Mutations in a minibinder against SecB

The target is the preprotein translocase subunit SecB from Acidithiobacillus.

Target sequence: MIKVIEQGLIKASCDIVRPYLQPSLGRALHSKYTPKITPDLDTDTEYAINLHCEARITIAKETTCVLEATHYAKIHVSRDMVDNADMLDKILMVTFPNMLANDARATISRLSIMAGYPQAVLPVQNFAGVFSQLMANRPPVPSPLELSGASHVH

Starting minibinder: SILEEFKELAERLKEEGADPEQLEFAERVIARAEAEEEAEEEEEEEDEEEESSSSWSSAYIRRALSALYYALDFAARR

In silico complex, binder last:
């Protein structure tokens, strides 16, 4: 069981370097999504997920507008979920980042319109692909016995 | 060791310009792990029968490592 304790927008910014006056040749939209996962220091049942999105609009290869949004969720997970490590990793690294990215795309879309630009529609980020690649390349997680016995992984 | 792995990850995160919040988390995890090692040494000197134990479960340690590796992957993507 997973319960969302809180969820919201914590940053929205719009930096208009050059106003949009008319359709221009060479217009491009660049985006970067940056998820962050912060386990609670005092319990293994609470997690914070932040998703920062930056959208940069260029005209003739010069940056003319920068839009930013950061959304977050704070969640509580049941003991059963904590013990199911693979499922929880996927929830933290795929499910919630996707949800927050949807929120960020909506925020960026609104910010672009407020900036007087054509509506910016950001592409979907493939968090599932990143997660799969990370799991394939990650060192083995120490067994519960190794962790509880003060054993260490190099 | 787990402590050395956290330290290495923290240094790599700093080199890649990771978010200050992620760096602070890594530093707090390292500080706590160091305190637990210091307490473990004292426990061994005073009471050899009592097993030293961490205030962290194995699930938490795994999760903290996963969170830092995830952050590093995205920082490296630029």
């Amino acid at each position: 069981m997973i319960k969302v304790i809180e969820q919201g927008l914590i940053k929205a910014s719009c930096d208009i370097v050059r106003p949009y006056l008319q359709p221009s040749l060479g217009r491009a939209l660049h985006s970067k999504y940056t998820p962050k996962i912060t386990p609670d220091l005092d319990t293994d049942t609470e997690y914070a997920i932040n998703l920062h999105c930056e959208a940069r609009i260029t005209i003739a290869k010069e940056t003319t507008c920068v839009l930013e949004a950061t959304h977050y969720a704070k969640i509580h997970v049941s003991r059963d979920m904590v013990d199911n490590a693979d499922m929880l990793d996927k929830i933290l690294m795929v499910t919630f980042p996707n949800m927050l990215a949807n929120d960020a795309r909506a925020t960026i879309s609104r910010l672009s319109i407020m900036a007087g630009y054509p509506q910016a529609v950001l592409p979907v980020q493939n968090f599932a692909g990143v997660f799969s690649q990370l799991m394939a390349n990650r060192p083995p997680v120490p067994s519960p016995l190794e962790l509880s016995g003060a054993s260490h992984v190099h | 060791s787990i402590l050395e792995e956290f330290k290495e990850l923290a240094e790599r995160l700093k080199e890649e310009g990771a978010d200050p919040e992620q760096l602070e988390f890594a530093e707090r995890v390292i500080a706590r792990a160091e305190a637990e090692e210091e307490a473990e040494e004292e426990e061994e000197e005073e009471d050899e029968e009592e097993e030293s134990s961490s205030s962290w479960s194995s699930a938490y340690i795994r999760r903290a490592l996963s969170a830092l590796y995830y952050a590093l992957d995205f920082a490296a993507r630029r």

All structures and binding effects here are model predictions, and experiments might show otherwise.

The binder mutation Ser58Leu ranks level with the starting design. Serine, in the binder's third helix, only grazes target Pro144, whereas leucine rests against both Pro144 and Leu147. The added nonpolar contact brings no evident gain, and the starting design remains the template, the best design so far.

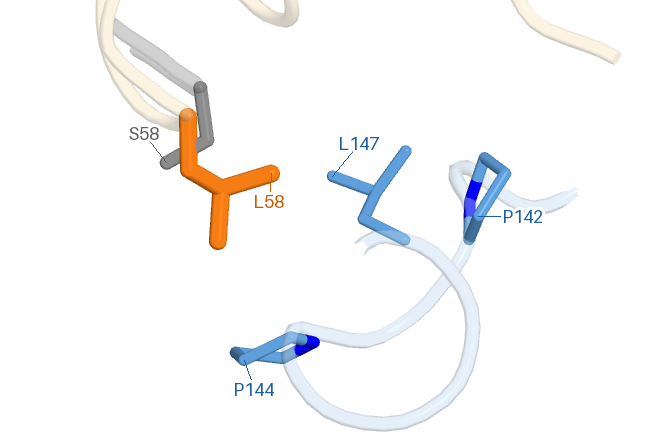
Ser58Leu near target Pro142, Pro144 and Leu147, with the old side chain gray, the new one orange and target residues blue. In every panel, a dashed line is a polar contact in that particular model; a bond that most other predictions lack is treated as absent in the text.

Glu40Ala also scores alongside the template and is set aside. This glutamate in the binder's second helix has no stable target contact, and alanine merely brushes target His152, so little seems to depend on it.

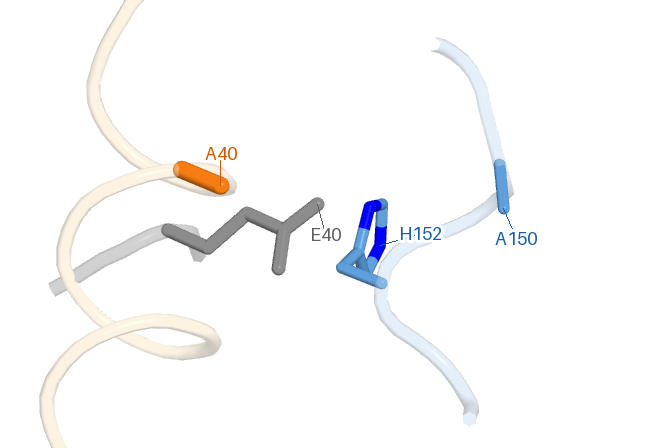
Ser58's fellow binder position 40, mutated as Glu40Ala, near target Ala150 and His152.

Ser66Leu is predicted to bind better and becomes the template. In the third helix, a hydrogen bond from serine to target Arg138 gives way to leucine contacts with the target's helical residues Asp89, Met93 and Met135. Burying a nonpolar side chain against the methionines probably outweighs the lost bond.

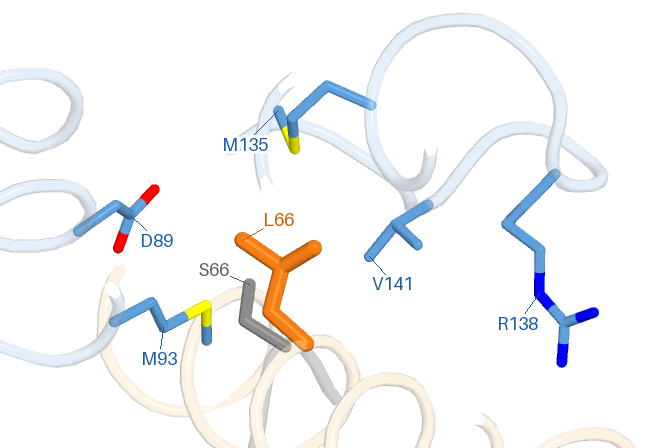
Ser66Leu among target Asp89, Met93, Met135, Arg138 and Val141.

Arg63Leu ranks worse and is dropped. The binder's arginine lies against target Tyr47, Leu88 and Leu92, hydrogen-bonds to Tyr47 and forms a salt bridge with Asp89. Leucine keeps the nonpolar contacts but supplies neither polar interaction, which likely explains the decline.

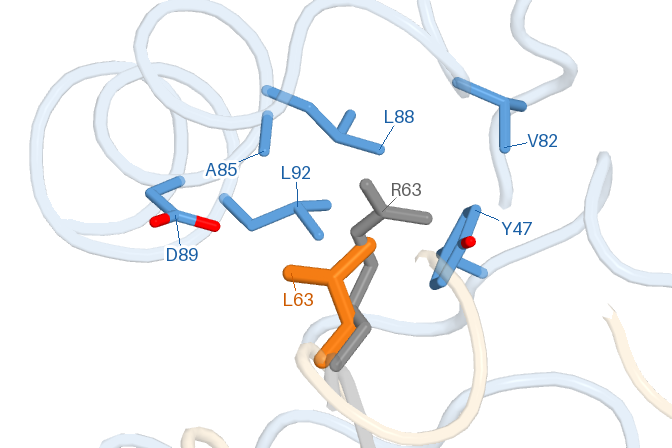
Arg63Leu beside target Tyr47, Leu88, Asp89 and Leu92.

Phe25Ser scores far below the template. From the binder's second helix, phenylalanine covers target Thr38, Pro39 and Leu41, where a strand runs into a loop. The variant cannot be placed reliably on the target, suggesting that a small polar group is a poor substitute for the ring.

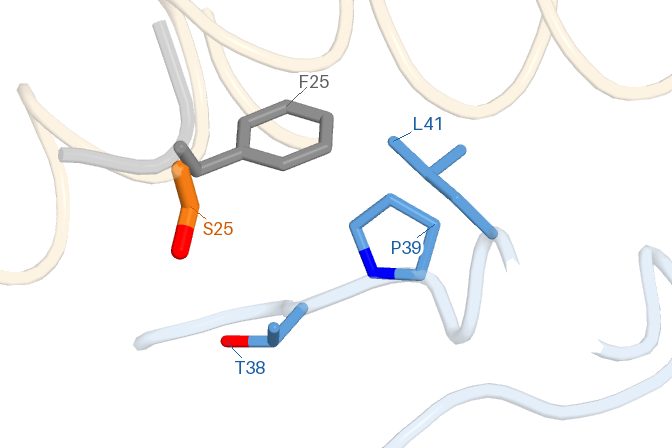
Phe25Ser by target Thr38, Pro39 and Leu41.

Phe25Gln+Tyr70Arg is predicted to bind much more weakly, with no dependable binding geometry. Besides removing the ring at binder position 25, it puts a charge where Tyr70 meets the nonpolar target residues Pro35, Ile37, Met93 and Leu134. Either mutation could be responsible, and neither is kept.

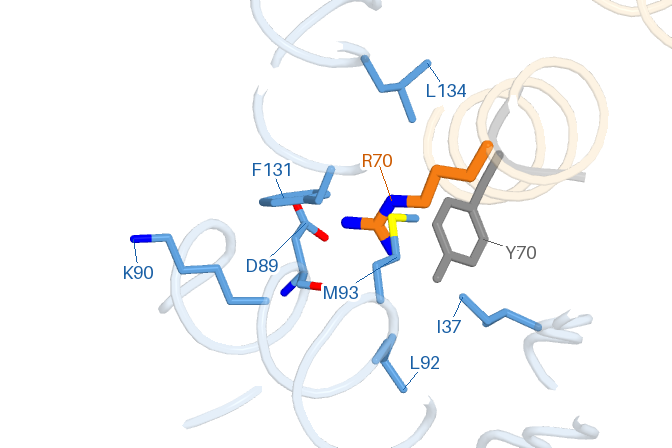
Tyr70Arg, with the variant laid onto the earlier design's pose, near target Ile37, Met93, Phe131 and Leu134.

Ser58Phe+Arg63Glu ranks far worse, and its placement is uncertain. Glutamate would face target Asp89 with a like charge in place of a salt bridge. That repulsion is a plausible cause, although the bulky phenylalanine near target Pro144 may contribute.

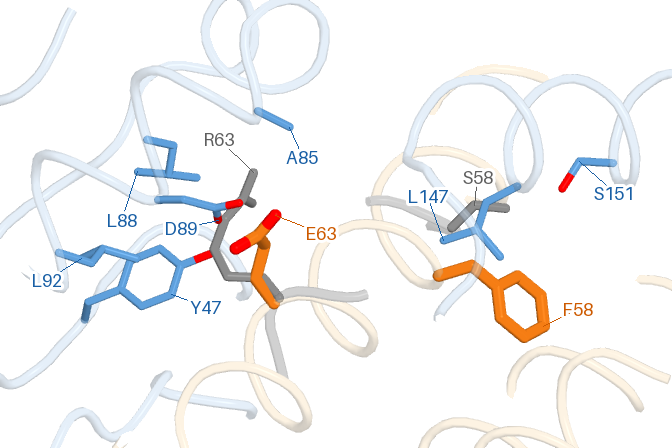
Arg63Glu and Ser58Phe with target Tyr47, Asp89, Leu92 and Leu147.

Leu65Lys+Ala67Ser leaves the ranking essentially unchanged and is not adopted. In the third helix, lysine gives up leucine's contact with target Val141, while serine stays against target Pro39 and hydrogen-bonds to the Ile37 backbone. The effects may cancel, or both may be small.

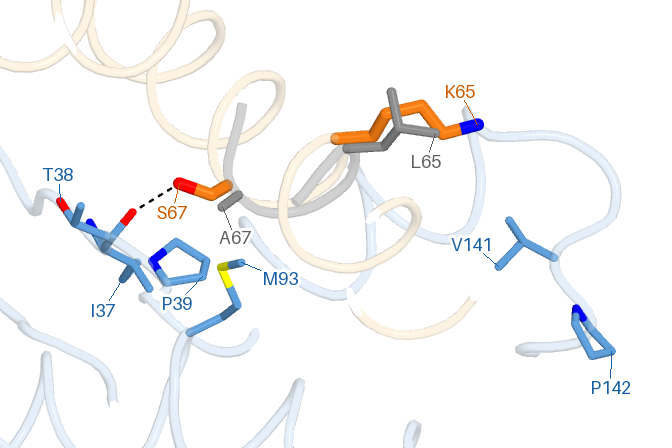
Ala67Ser and Leu65Lys near target Ile37, Pro39 and Val141.

Arg32Met+Leu66Phe is predicted to bind far worse and yields no trustworthy complex. Methionine cannot reproduce the salt bridge from binder Arg32 to target Asp42, or its hydrogen bond to the Leu41 backbone. Phenylalanine may also crowd the site that leucine fills, but the two effects cannot be separated.

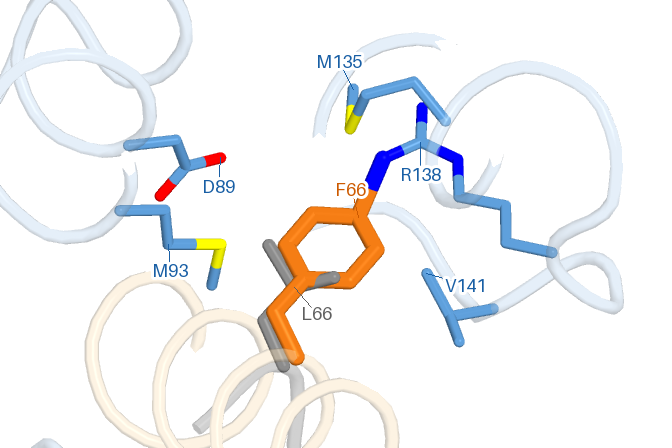
Leu66Phe among target Asp89, Met93 and Met135.

Trp56Ile scores about the same as the template, which stays in place. The tryptophan, in a binder loop, hydrogen-bonds to the backbone of target Leu41, while isoleucine makes no lasting contact. That bond appears dispensable, perhaps because binder Tyr60 gains one to the target's Pro39 backbone.

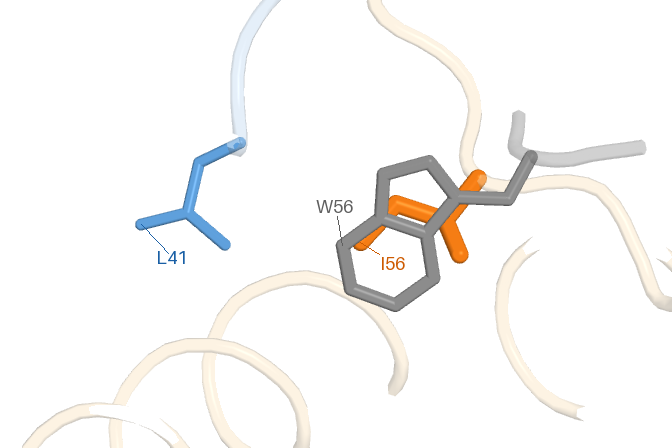
Trp56Ile next to target Leu41.

Tyr70Met is predicted to bind more tightly and is carried forward. Methionine retains contact with target Pro35, Ile37 and Met93, losing tyrosine's contact with Leu134 and its hydrogen bond to the Met93 backbone. Binder Tyr69 now reaches Leu134, while binder Arg63 loses its bond to target Tyr47. A flexible nonpolar chain may fit this patch better, though the contacts alone do not explain the gain.

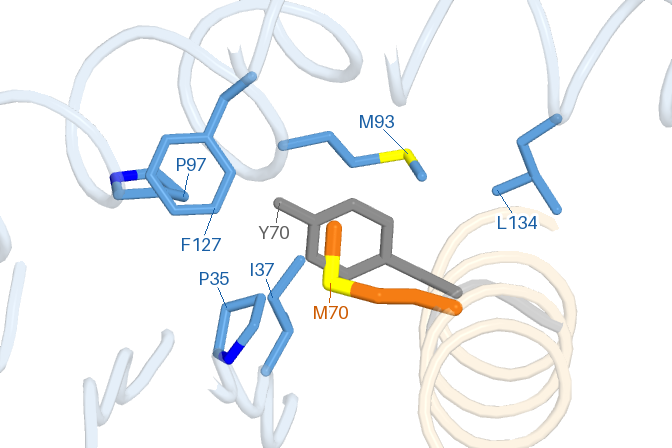
Tyr70Met among target Pro35, Ile37, Met93 and Leu134.

Arg62Leu+Tyr69Arg scores below the template, and the binder shifts on the target. At position 62 in the third helix, leucine still touches target Val141 but forfeits a salt bridge to Asp89 and hydrogen bonds to the backbone of Val141 and Pro142. Arginine at 69 only skims target Leu134, where tyrosine also met Arg138 and Val141. Either loss could matter, and the pair is discarded.

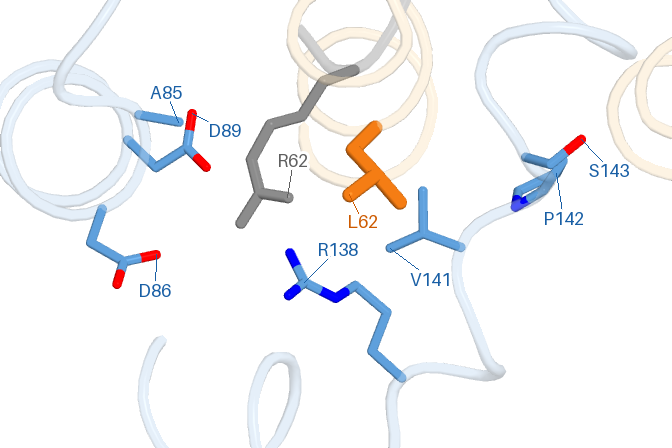
Arg62Leu near target Asp89, Arg138, Val141 and Pro142.

Gln22Met+Tyr60His ranks better and becomes the template. Methionine, in the second helix, lies along target Lys36 as glutamine did. Histidine, in the third, keeps tyrosine's hydrogen bond to the backbone of target Asp40 and adds bonds to that of Leu41 and Thr43. A compact polar ring seems suited to this loop, but neither mutation is tested alone.

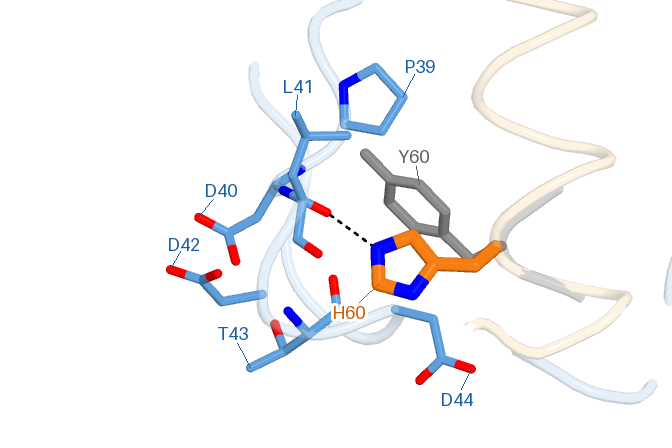
Tyr60His along the target stretch from Pro39 to Asp44.

Tyr69Arg alone makes no clear difference to predicted binding and is not retained. Tyrosine's contacts with target Leu134, Arg138 and Pro140 disappear, and the new positive charge sits near Arg138. The tolerance is surprising and hints that Arg62Leu caused the earlier decline, albeit on a different template.

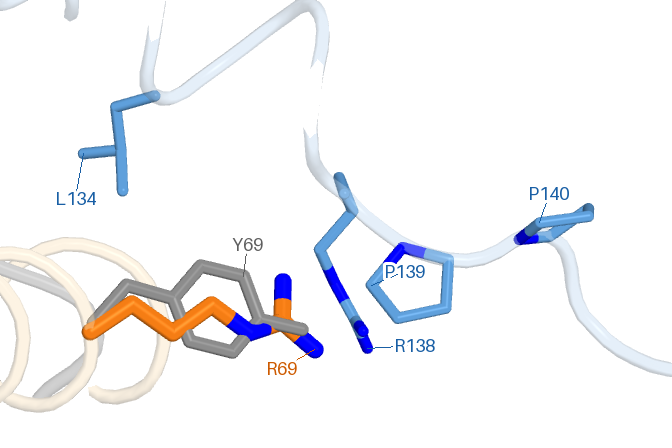
Tyr69Arg beside target Leu134, Arg138, Pro139 and Pro140.

Arg62Glu+Tyr69Arg is predicted to bind worse and is rejected. Glutamate makes only glancing contact with target Ala85 and Val141, without the Asp89 salt bridge or the backbone hydrogen bonds. Since Tyr69Arg alone is neutral on this template, the loss of binder Arg62 is the likely cause.

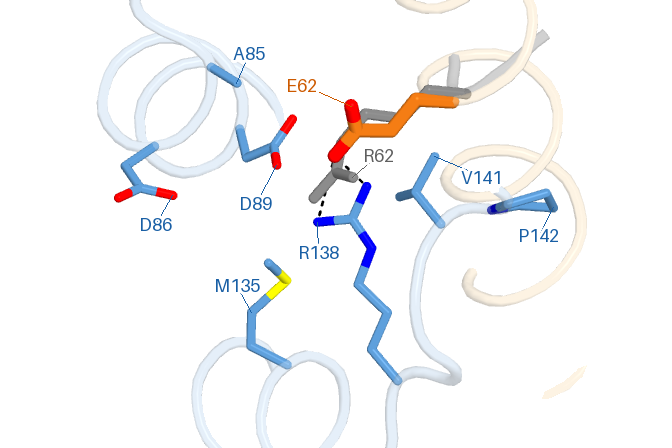
Arg62Glu near target Asp86, Asp89, Val141 and Pro142.

Phe25Tyr ranks on a par with the template, which is kept. The ring remains on target Thr38 and Pro39, loses Leu41 and gains a hydrogen bond to the Pro39 backbone. Unlike serine, tyrosine preserves the aromatic surface, which probably accounts for its acceptance.

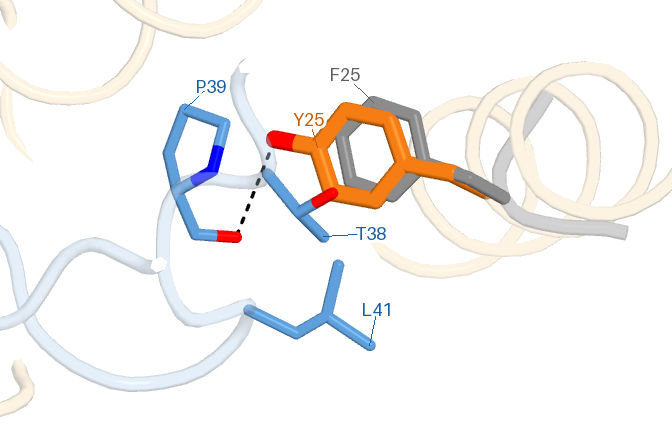
Phe25Tyr by target Thr38, Pro39 and Leu41.

Leu9Asp scores far below the template, leaving no credible docked arrangement. This leucine in the binder's first helix scarcely reaches target Arg138, so interface contacts do not explain the drop. Aspartate may instead destabilize the helix or its packing within the binder.

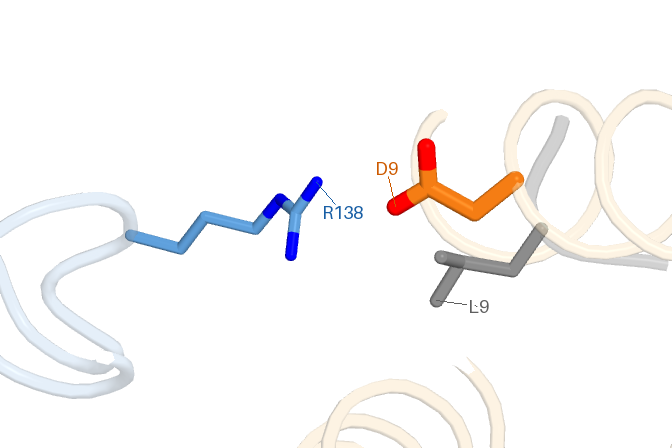
Leu9Asp near target Arg138.

Phe25Tyr+Ala64Ile scores above the template and is adopted. Tyrosine now covers target Thr38, Pro39 and Leu41 while bonding to the Pro39 backbone. From the third helix, isoleucine presses against Pro39, which alanine hardly reached. Because Phe25Tyr alone is neutral, the gain points to isoleucine filling this space, by itself or in concert with tyrosine.

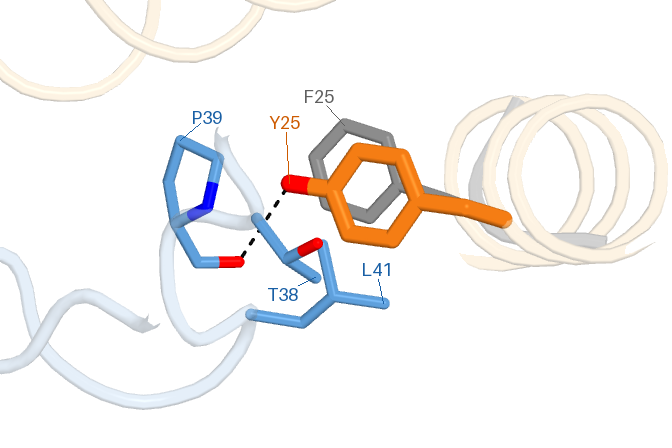
Phe25Tyr, in the double variant, against target Thr38, Pro39 and Leu41.

This variant is the best overall. It carries Gln22Met, Phe25Tyr, Tyr60His, Ala64Ile, Ser66Leu and Tyr70Met, ranks far above the starting design and has a confidently predicted interface.

Final minibinder: SILEEFKELAERLKEEGADPEMLEYAERVIARAEAEEEAEEEEEEEDEEEESSSSWSSAHIRRILLALYMALDFAARR

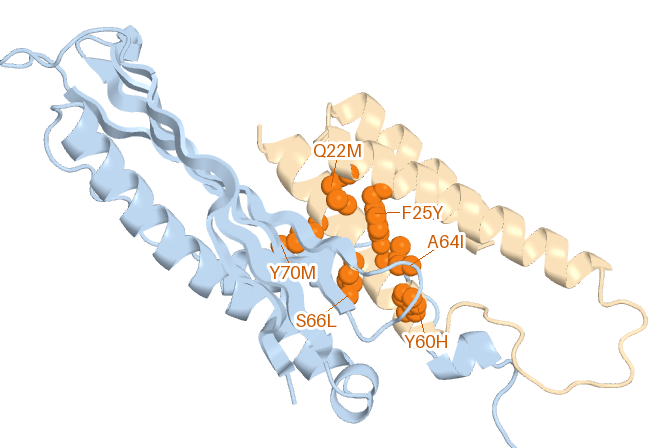
The final complex, with the target pale blue, the binder pale orange and side chains that differ from the start as orange spheres.

The predictions favor nonpolar cover along the target strand from Pro35 to Pro39 and the neighboring methionines: an aromatic ring at binder position 25, isoleucine at 64, leucine at 66 and methionine at 70. They also favor arginines at binder positions 62 and 63, both paired with target Asp89. At the target loop from Asp40 to Asp44, the best design uses histidine at 60 and arginine at 32 for hydrogen bonds, with methionine at 22 against target Lys36, though these choices are supported only by paired mutations.

Binder positions 40, 56, 58 and 69 tolerate the single substitutions tried. The predictions argue against a small polar residue at 25, leucine or an acidic residue at 62 or 63, and aspartate at 9. Arginine at 70 and phenylalanine at 66 are suspect too, but appear only alongside other potentially damaging mutations.